The binder covers a patch of the flagellar motor protein MotB, from Paraflavitalea sp. BL16E, formed mainly by two helical stretches and the loops that follow them. The binder is a nanobody of 112 residues, and both chains are numbered sequentially, with no antibody numbering scheme. All structures and outcomes here are computed predictions, judged at the interface, and none is measured.

The target sequence is: MEVKTKSDSLNMVLTNNLTRSLSREELKEVDVQVLKGVVYISLADNMLYKSGSYEVNERAEQTLSKIAKIIMDYRDYDVLIEGNTDNVPINTANEQMRNIRNNWDLSALRATSVALYLQEHFGVDPKRLTAGGRGEWNPLVANDTELGKQRNRRTQIIITPKLDQFMDLIDKAPEE

The starting nanobody is: EVQLVESGGGLVQAGGSLRLSCVASGITFSLDNYAWYRQPPGNERDWVATISPVGLYYADSVKGRFTVSRDNAKNTLYLQMNSLEPEDTATYYCWDIYTWIWGQGTLVTVSS

Here is the predicted structure of the unmutated complex.
Amino acid sequence: MEVKTKSDSLNMVLTNNLTRSLSREELKEVDVQVLKGVVYISLADNMLYKSGSYEVNERAEQTLSKIAKIIMDYRDYDVLIEGNTDNVPINTANEQMRNIRNNWDLSALRATSVALYLQEHFGVDPKRLTAGGRGEWNPLVANDTELGKQRNRRTQIIITPKLDQFMDLIDKAPEE
Amino acid sequence: EVQLVESGGGLVQAGGSLRLSCVASGITFSLDNYAWYRQPPGNERDWVATISPVGLYYADSVKGRFTVSRDNAKNTLYLQMNSLEPEDTATYYCWDIYTWIWGQGTLVTVSS
Repeated sequence: MEVKTKSDSLNMVLTNNLTRSLSREELKEVDVQVLKGVVYISLADNMLYKSGSYEVNERAEQTLSKIAKIIMDYRDYDVLIEGNTDNVPINTANEQMRNIRNNWDLSALRATSVALYLQEHFGVDPKRLTAGGRGEWNPLVANDTELGKQRNRRTQIIITPKLDQFMDLIDKAPEE
Repeated sequence: EVQLVESGGGLVQAGGSLRLSCVASGITFSLDNYAWYRQPPGNERDWVATISPVGLYYADSVKGRFTVSRDNAKNTLYLQMNSLEPEDTATYYCWDIYTWIWGQGTLVTVSS
């Protein structure tokens, strides 16, 4: 009964190291939570991206550099970058949005931009990165107020066991 | 304690070349990720290039003109800058990605 899980060790060390590395201002824009041994680092989209865009904002450089260090320190884990939106439809008549069909596209492109940023600026191993979008379909809160919509417009960096470990567990399921 | 000291900046004519050096101390140089950044006068700091065990990466504005390299025996990171343009005028910094340590910077001025 004294066996510590890998998730418990990751949770304790990662959260402490990240929180200590963030400034007071950054702590207002970054939320770190642990759920069932998985670490979720949530960042507000208005901090990460240029307005109405999936291009990473230069102001995010310092925060992303600290997250990159944590990712590189925890080599035995994979990283999922998950984009999320509110429920406001993309205005496809807008020229800046011509190639973005809907919130699925926007969220996926935003996640991809963060993955590329981590790889190119900080040298994070791309074999460890997965980028994906959830569109408007993973809200934190109801989309019935502007504050609620703002909370839902977020990107999560999720540190998980490696995908091959998940496949091994599924593959080992008993036949009977 | 990690320290980074840049050198090699100066005045150069457009089309010219310079090589910047960044000498690192207090670290095992070969295990870390390093980057070059630059800060044009009156502007924010821009990423230029990254060297890491997984690859070499360059900003679009410098691809084909700049080359990052390192000499582990000398604990020195290099930025070779060719075909310099006036837009390349900036203070250039090296940065230890792992420790978040910055150098003091070296000024590069490219004249027309």

On one stretch, the nanobody's framework Y37 hydrogen-bonds to the target's E61, while its CDR3 residues W95, Y98 and W100 rest against the target's S65, K66, K69 and D73. On the other, the nanobody's N33, W47, T50, Y57, W95 and I97 gather around the target's Q119 to F122. Each trial makes one change to the incumbent, the best design so far, and is compared with it.

What does T99R, in the nanobody's CDR3, do to the starting design? It ranks higher and becomes the incumbent. Neither threonine nor arginine touches the target steadily. Elsewhere, the binder's N33 loses a hydrogen bond to the backbone of the target's F122, and the binder's V54 stops packing on D125. The contacts do not explain the gain.

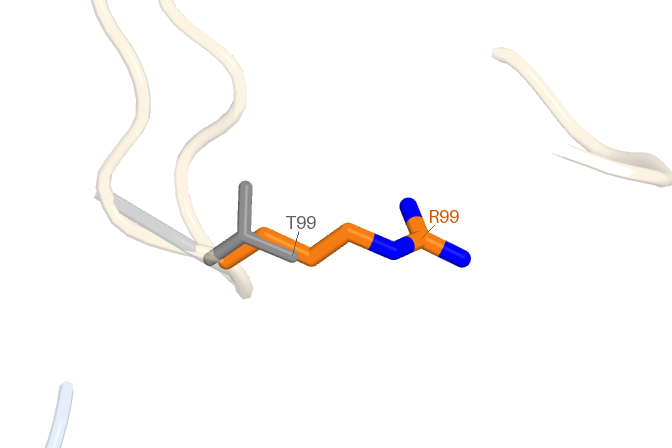
T99R with the old binder laid onto the new pose, old side chain gray and new orange; target residues, blue in close-ups, are too distant to be drawn. These views use one predicted model apiece and draw its polar contacts as dashes; the text follows the consensus of the predictions, so the two can differ.

How does Y98V, one position earlier in CDR3, fare? It ranks far lower and is dropped. The tyrosine packs on the target's M72 and D73, and its backbone hydrogen-bonds to K69. With valine, the complex cannot be predicted with confidence. Valine keeps the backbone atoms, so the loss probably lies in the ring's reach or its support of the loop.

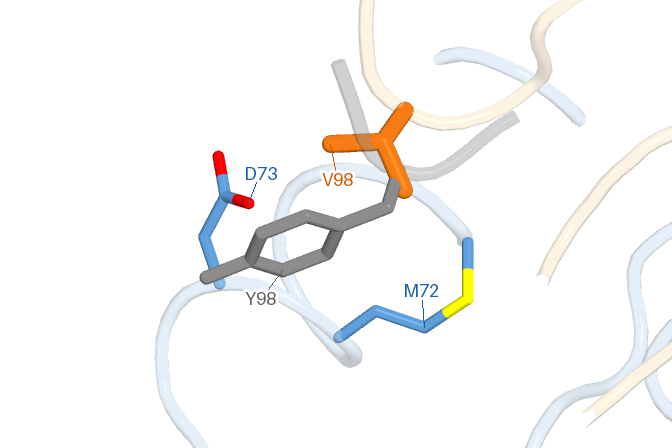
Y98V, shown with the target's M72 and D73.

What happens with S52E in CDR2? The design ranks far lower, and serine stays. It only grazes the target's G123, and the glutamate version has no reliable placement. A longer, charged side chain may be hard to accommodate so close to the target's backbone.

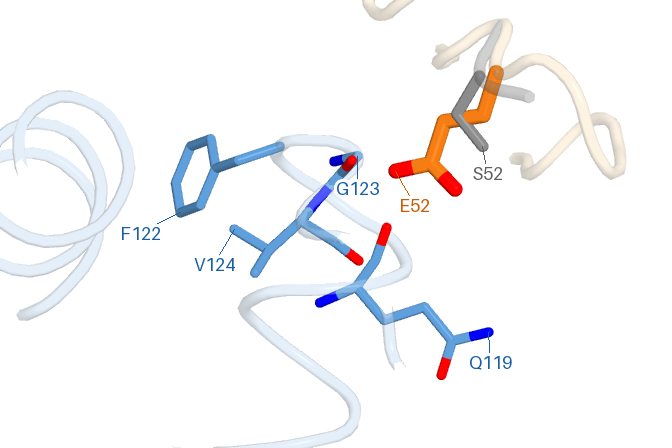
S52E laid onto the earlier pose, with the target's Q119, F122, G123 and V124.

Where does A35Q, in CDR1, leave the design? Far higher in rank, making it the new incumbent. Alanine has no steady contact, whereas glutamine just reaches the target's H121, F122 and G123. The binder's T50 stops packing on H121, but its N33 gains hydrogen bonds to the backbones of both F122 and G123. The benefit may therefore be indirect, with glutamine helping its neighbor sit against the end of the helix.

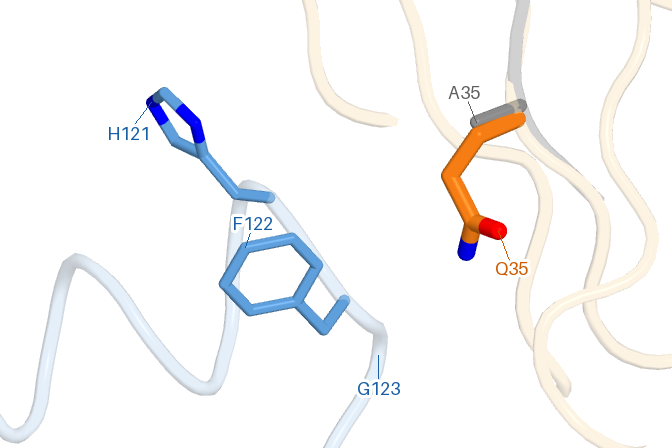
A35Q, shown with the target's H121, F122 and G123.

How does Y98L compare? It ranks far lower and is set aside. The incumbent's tyrosine packs on the target's M72 and bonds to K69 through its backbone, while leucine yields no trustworthy complex. Leucine is longer than valine and would ordinarily suit a methionine neighbor, so hydrophobic character alone seems insufficient here.

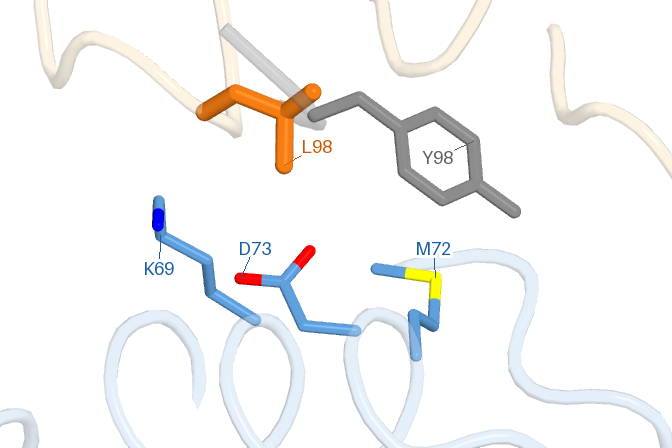
Y98L, shown with the target's K69, M72 and D73.

What is the effect of Q35N? The variant ranks far lower, so glutamine remains. Its light touch on the target's H121, F122 and G123 gives way to an uncertain placement of the whole binder. Asparagine carries the same amide on a chain one carbon shorter, which suggests that the amide's exact position matters.

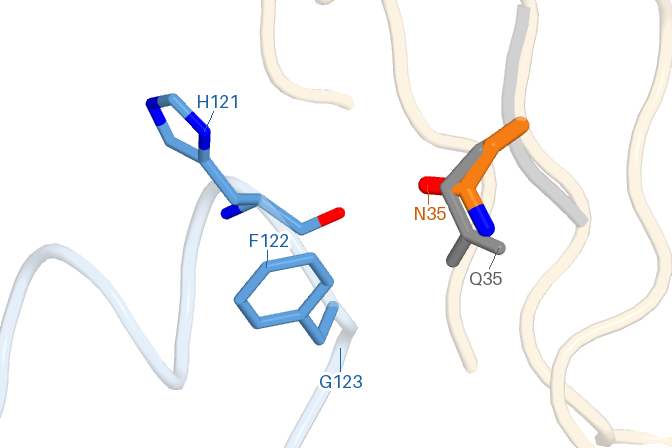
Q35N laid onto the earlier pose, with the target's H121, F122 and G123.

What about S52D, back in CDR2? This ranks far lower and is not kept. Serine's slight contact with the target's G123 is all there is to lose directly, yet no dependable complex emerges. Both acidic residues now give the same result, pointing to negative charge, added bulk or both as the likely difficulty.

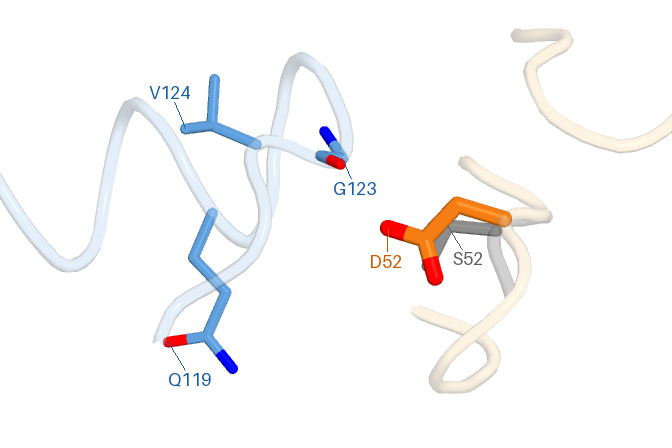
S52D laid onto the earlier pose, with the target's Q119, G123 and V124.

How does the design respond to Y57H in CDR2? It ranks far lower, and the incumbent stands. Tyrosine hydrogen-bonds to the target's Q119 and packs on Q119 and E120. Histidine instead bonds to the backbone of E120 and packs on H121, and the nanobody shifts.

In that new position, the binder's Y37 trades its hydrogen bond to the target's E61 for packing and a backbone bond at Q62, while the binder's Q35 picks up E61. The binder's N33 loses both bonds to F122 and G123. The smaller ring apparently cannot hold the original alignment, and the new contacts do not compensate.

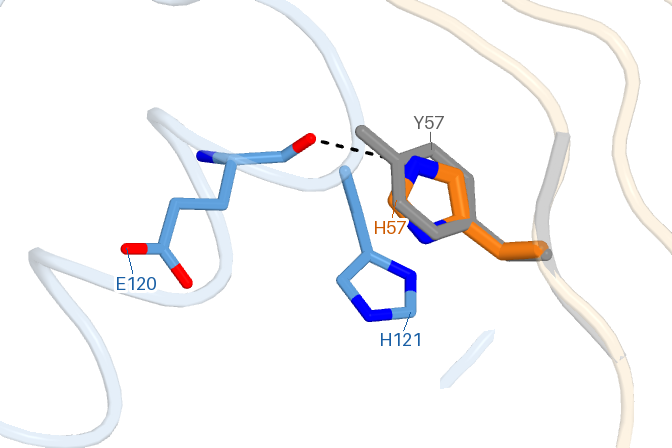
Y57H with the old binder laid onto the new pose, alongside the target's E120 and H121.

What comes of V54A, also in CDR2? It ranks higher and takes over as the incumbent. Both valine and alanine pack on the target's P126, so the contacts offer no clear reason. Possibly a single methyl group fits more comfortably against the rigid proline ring.

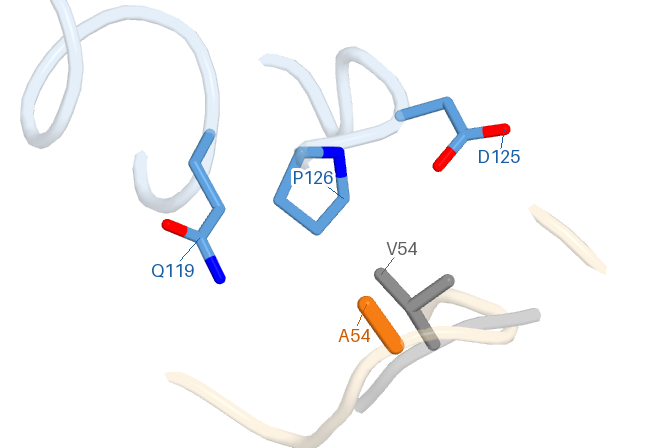
V54A, shown with the target's Q119, D125 and P126.

Where does Y57M place? It ranks far lower and goes no further. Tyrosine supplies packing on the target's Q119 and E120 plus a hydrogen bond to Q119, and with methionine the binder finds no convincing position. A flexible, nonpolar chain presumably replaces neither the flat ring nor its hydroxyl.

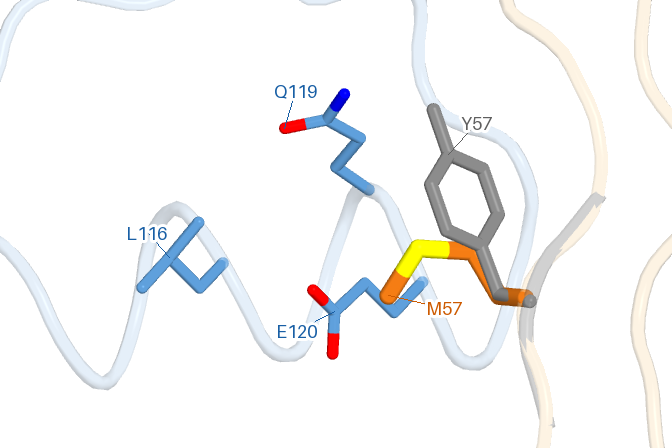
Y57M laid onto the earlier pose, with the target's L116, Q119 and E120.

What does W100Q do in CDR3? It ranks far lower, so tryptophan is retained. The broad indole ring lies on the target's S65, K66 and K69, and lysines offer long hydrocarbon stems for such packing. Glutamine leaves the complex uncertain, probably because a small polar group cannot cover that surface.

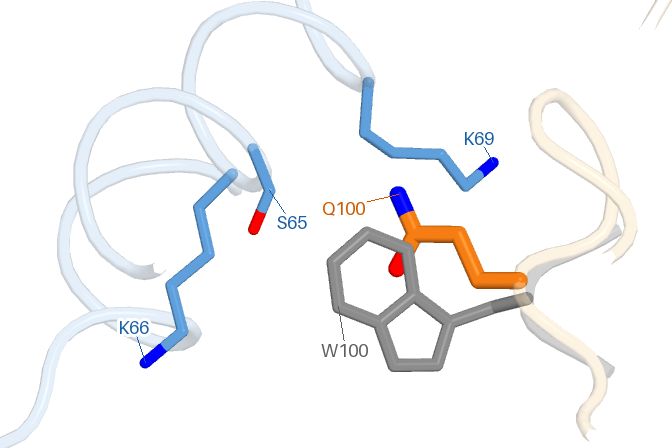
W100Q laid onto the earlier pose, with the target's S65, K66 and K69.

How does N33L, in CDR1, turn out? It ranks far lower and is discarded. Asparagine packs on the target's G123 and hydrogen-bonds to the backbones of F122 and G123. Leucine, which gives no reliable pose, is similar in size but has no polar group. Helix ends expose backbone groups that need partners, and covering them with hydrocarbon is likely costly.

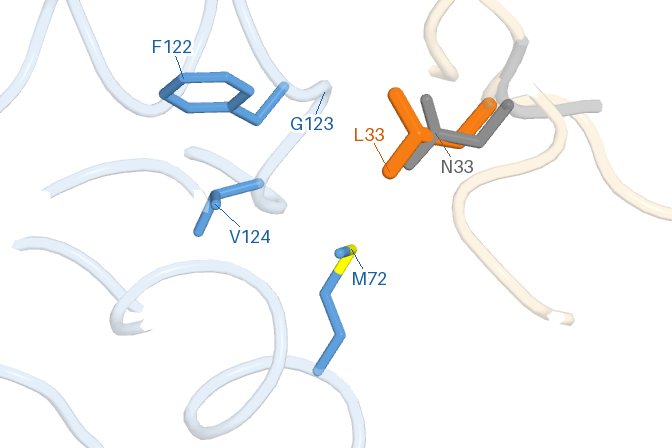
N33L laid onto the earlier pose, with the target's M72, F122, G123 and V124.

What follows from N33I? It too ranks far lower, leaving asparagine in place. Isoleucine branches nearer the backbone than leucine, but its side chain is equally unable to bond to the target's F122 and G123, and the prediction is again unsettled. The shared lack of an amide seems more telling than the branching.

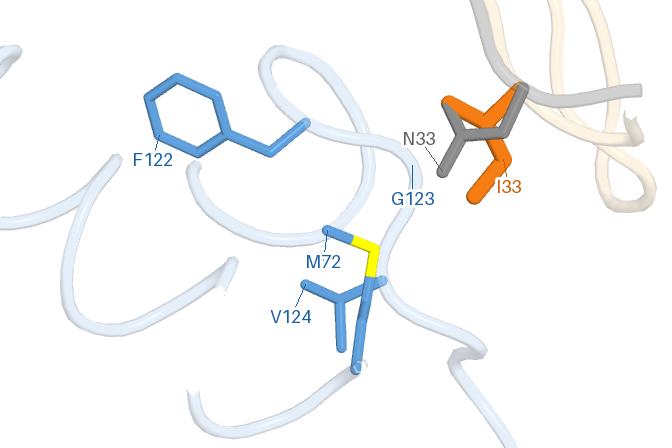
N33I laid onto the earlier pose, with the target's M72, F122, G123 and V124.

How is the design affected by Y98G? It ranks far lower, and tyrosine stays. In this incumbent, tyrosine hydrogen-bonds to the target's R75, besides packing on M72 and bonding to K69 through its backbone. Glycine removes the side chain and may loosen the loop, and no credible complex results. Like valine and leucine, it lacks both ring and hydroxyl, so their contributions cannot be separated.

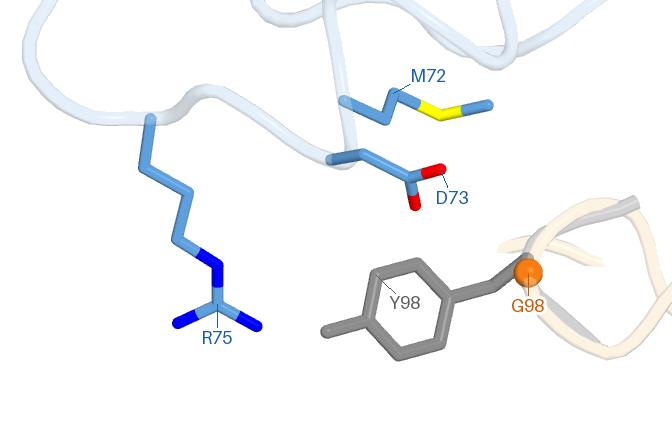
Y98G laid onto the earlier pose, with the target's M72, D73 and R75.

What is the result of N33H? The variant ranks far lower and is left behind. Histidine can form hydrogen bonds, yet it gives no assured placement where asparagine engages the target's F122 and G123. Taken with leucine and isoleucine, this suggests that the site needs the compact geometry of an amide as well as its polarity.

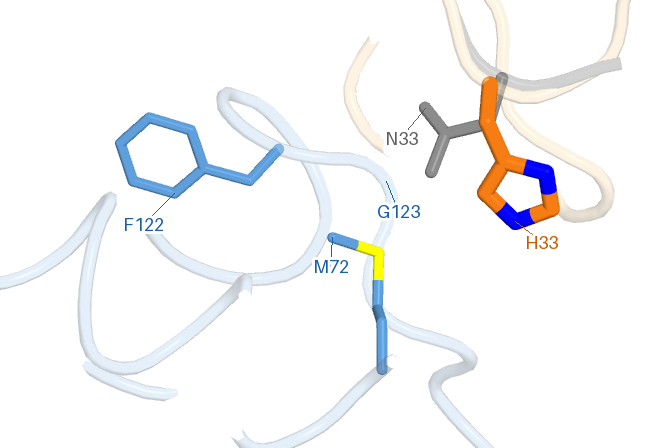
N33H laid onto the earlier pose, with the target's M72, F122 and G123.

How does Y57R rank? Far lower, so the incumbent holds. Arginine might in principle pair with the target's E120, but no believable complex forms to replace tyrosine's contacts with Q119 and E120. Histidine, methionine and arginine all fall short, which implies a preference for tyrosine's particular combination of shape and reach.

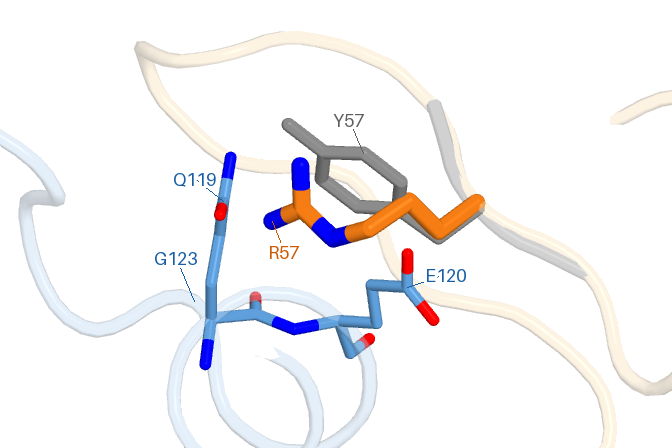
Y57R laid onto the earlier pose, with the target's Q119, E120 and G123.

What happens when Q35A restores the starting residue? The design ranks far lower, and glutamine is kept. The light contacts with the target's H121, F122 and G123 disappear, and the binder's N33 loses its bond to the F122 backbone. This largely mirrors A35Q and supports the inference that glutamine helps position N33.

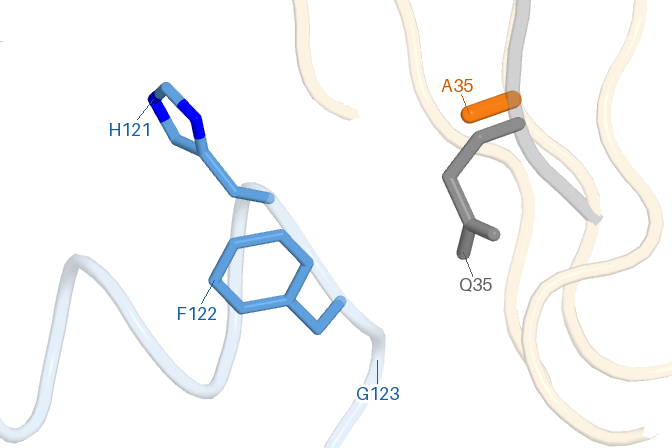
Q35A, shown with the target's H121, F122 and G123.

The best design overall carries A35Q/V54A/T99R. It ranks far higher than the start, and its interface is predicted with confidence.

Its sequence is: EVQLVESGGGLVQAGGSLRLSCVASGITFSLDNYQWYRQPPGNERDWVATISPAGLYYADSVKGRFTVSRDNAKNTLYLQMNSLEPEDTATYYCWDIYRWIWGQGTLVTVSS

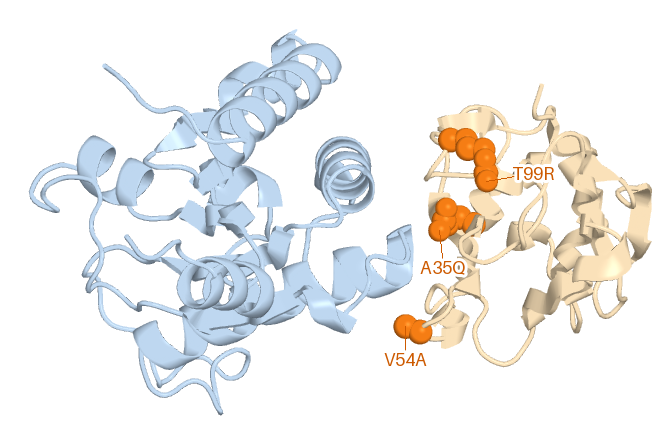
The whole final complex, with the target pale blue, the binder pale orange and the side chains that differ from the start as orange spheres.

For this target, the predictions favor a binder that meets the backbone of F122 and G123 with a compact amide, N33, supported by glutamine at binder position 35. They also favor large aromatics at three binder positions: Y57 against the target's Q119 and E120, Y98 against K69, M72 and R75, and W100 against S65, K66 and K69. Alanine is preferred to valine at 54, beside the target's P126, and arginine to threonine at 99, though neither preference has a clear structural cause.

The binder's Y37 on E61, W47 and T50 on E120 and H121, W95 on F122, and I97 on M72 and F122 complete the modelled interface, but no trial tests them. The predictions argue against acidic residues in place of the binder's S52, hydrophobic residues or histidine at 33, shorter side chains at 35, and giving up the tyrosines at 57 and 98 or the tryptophan at 100.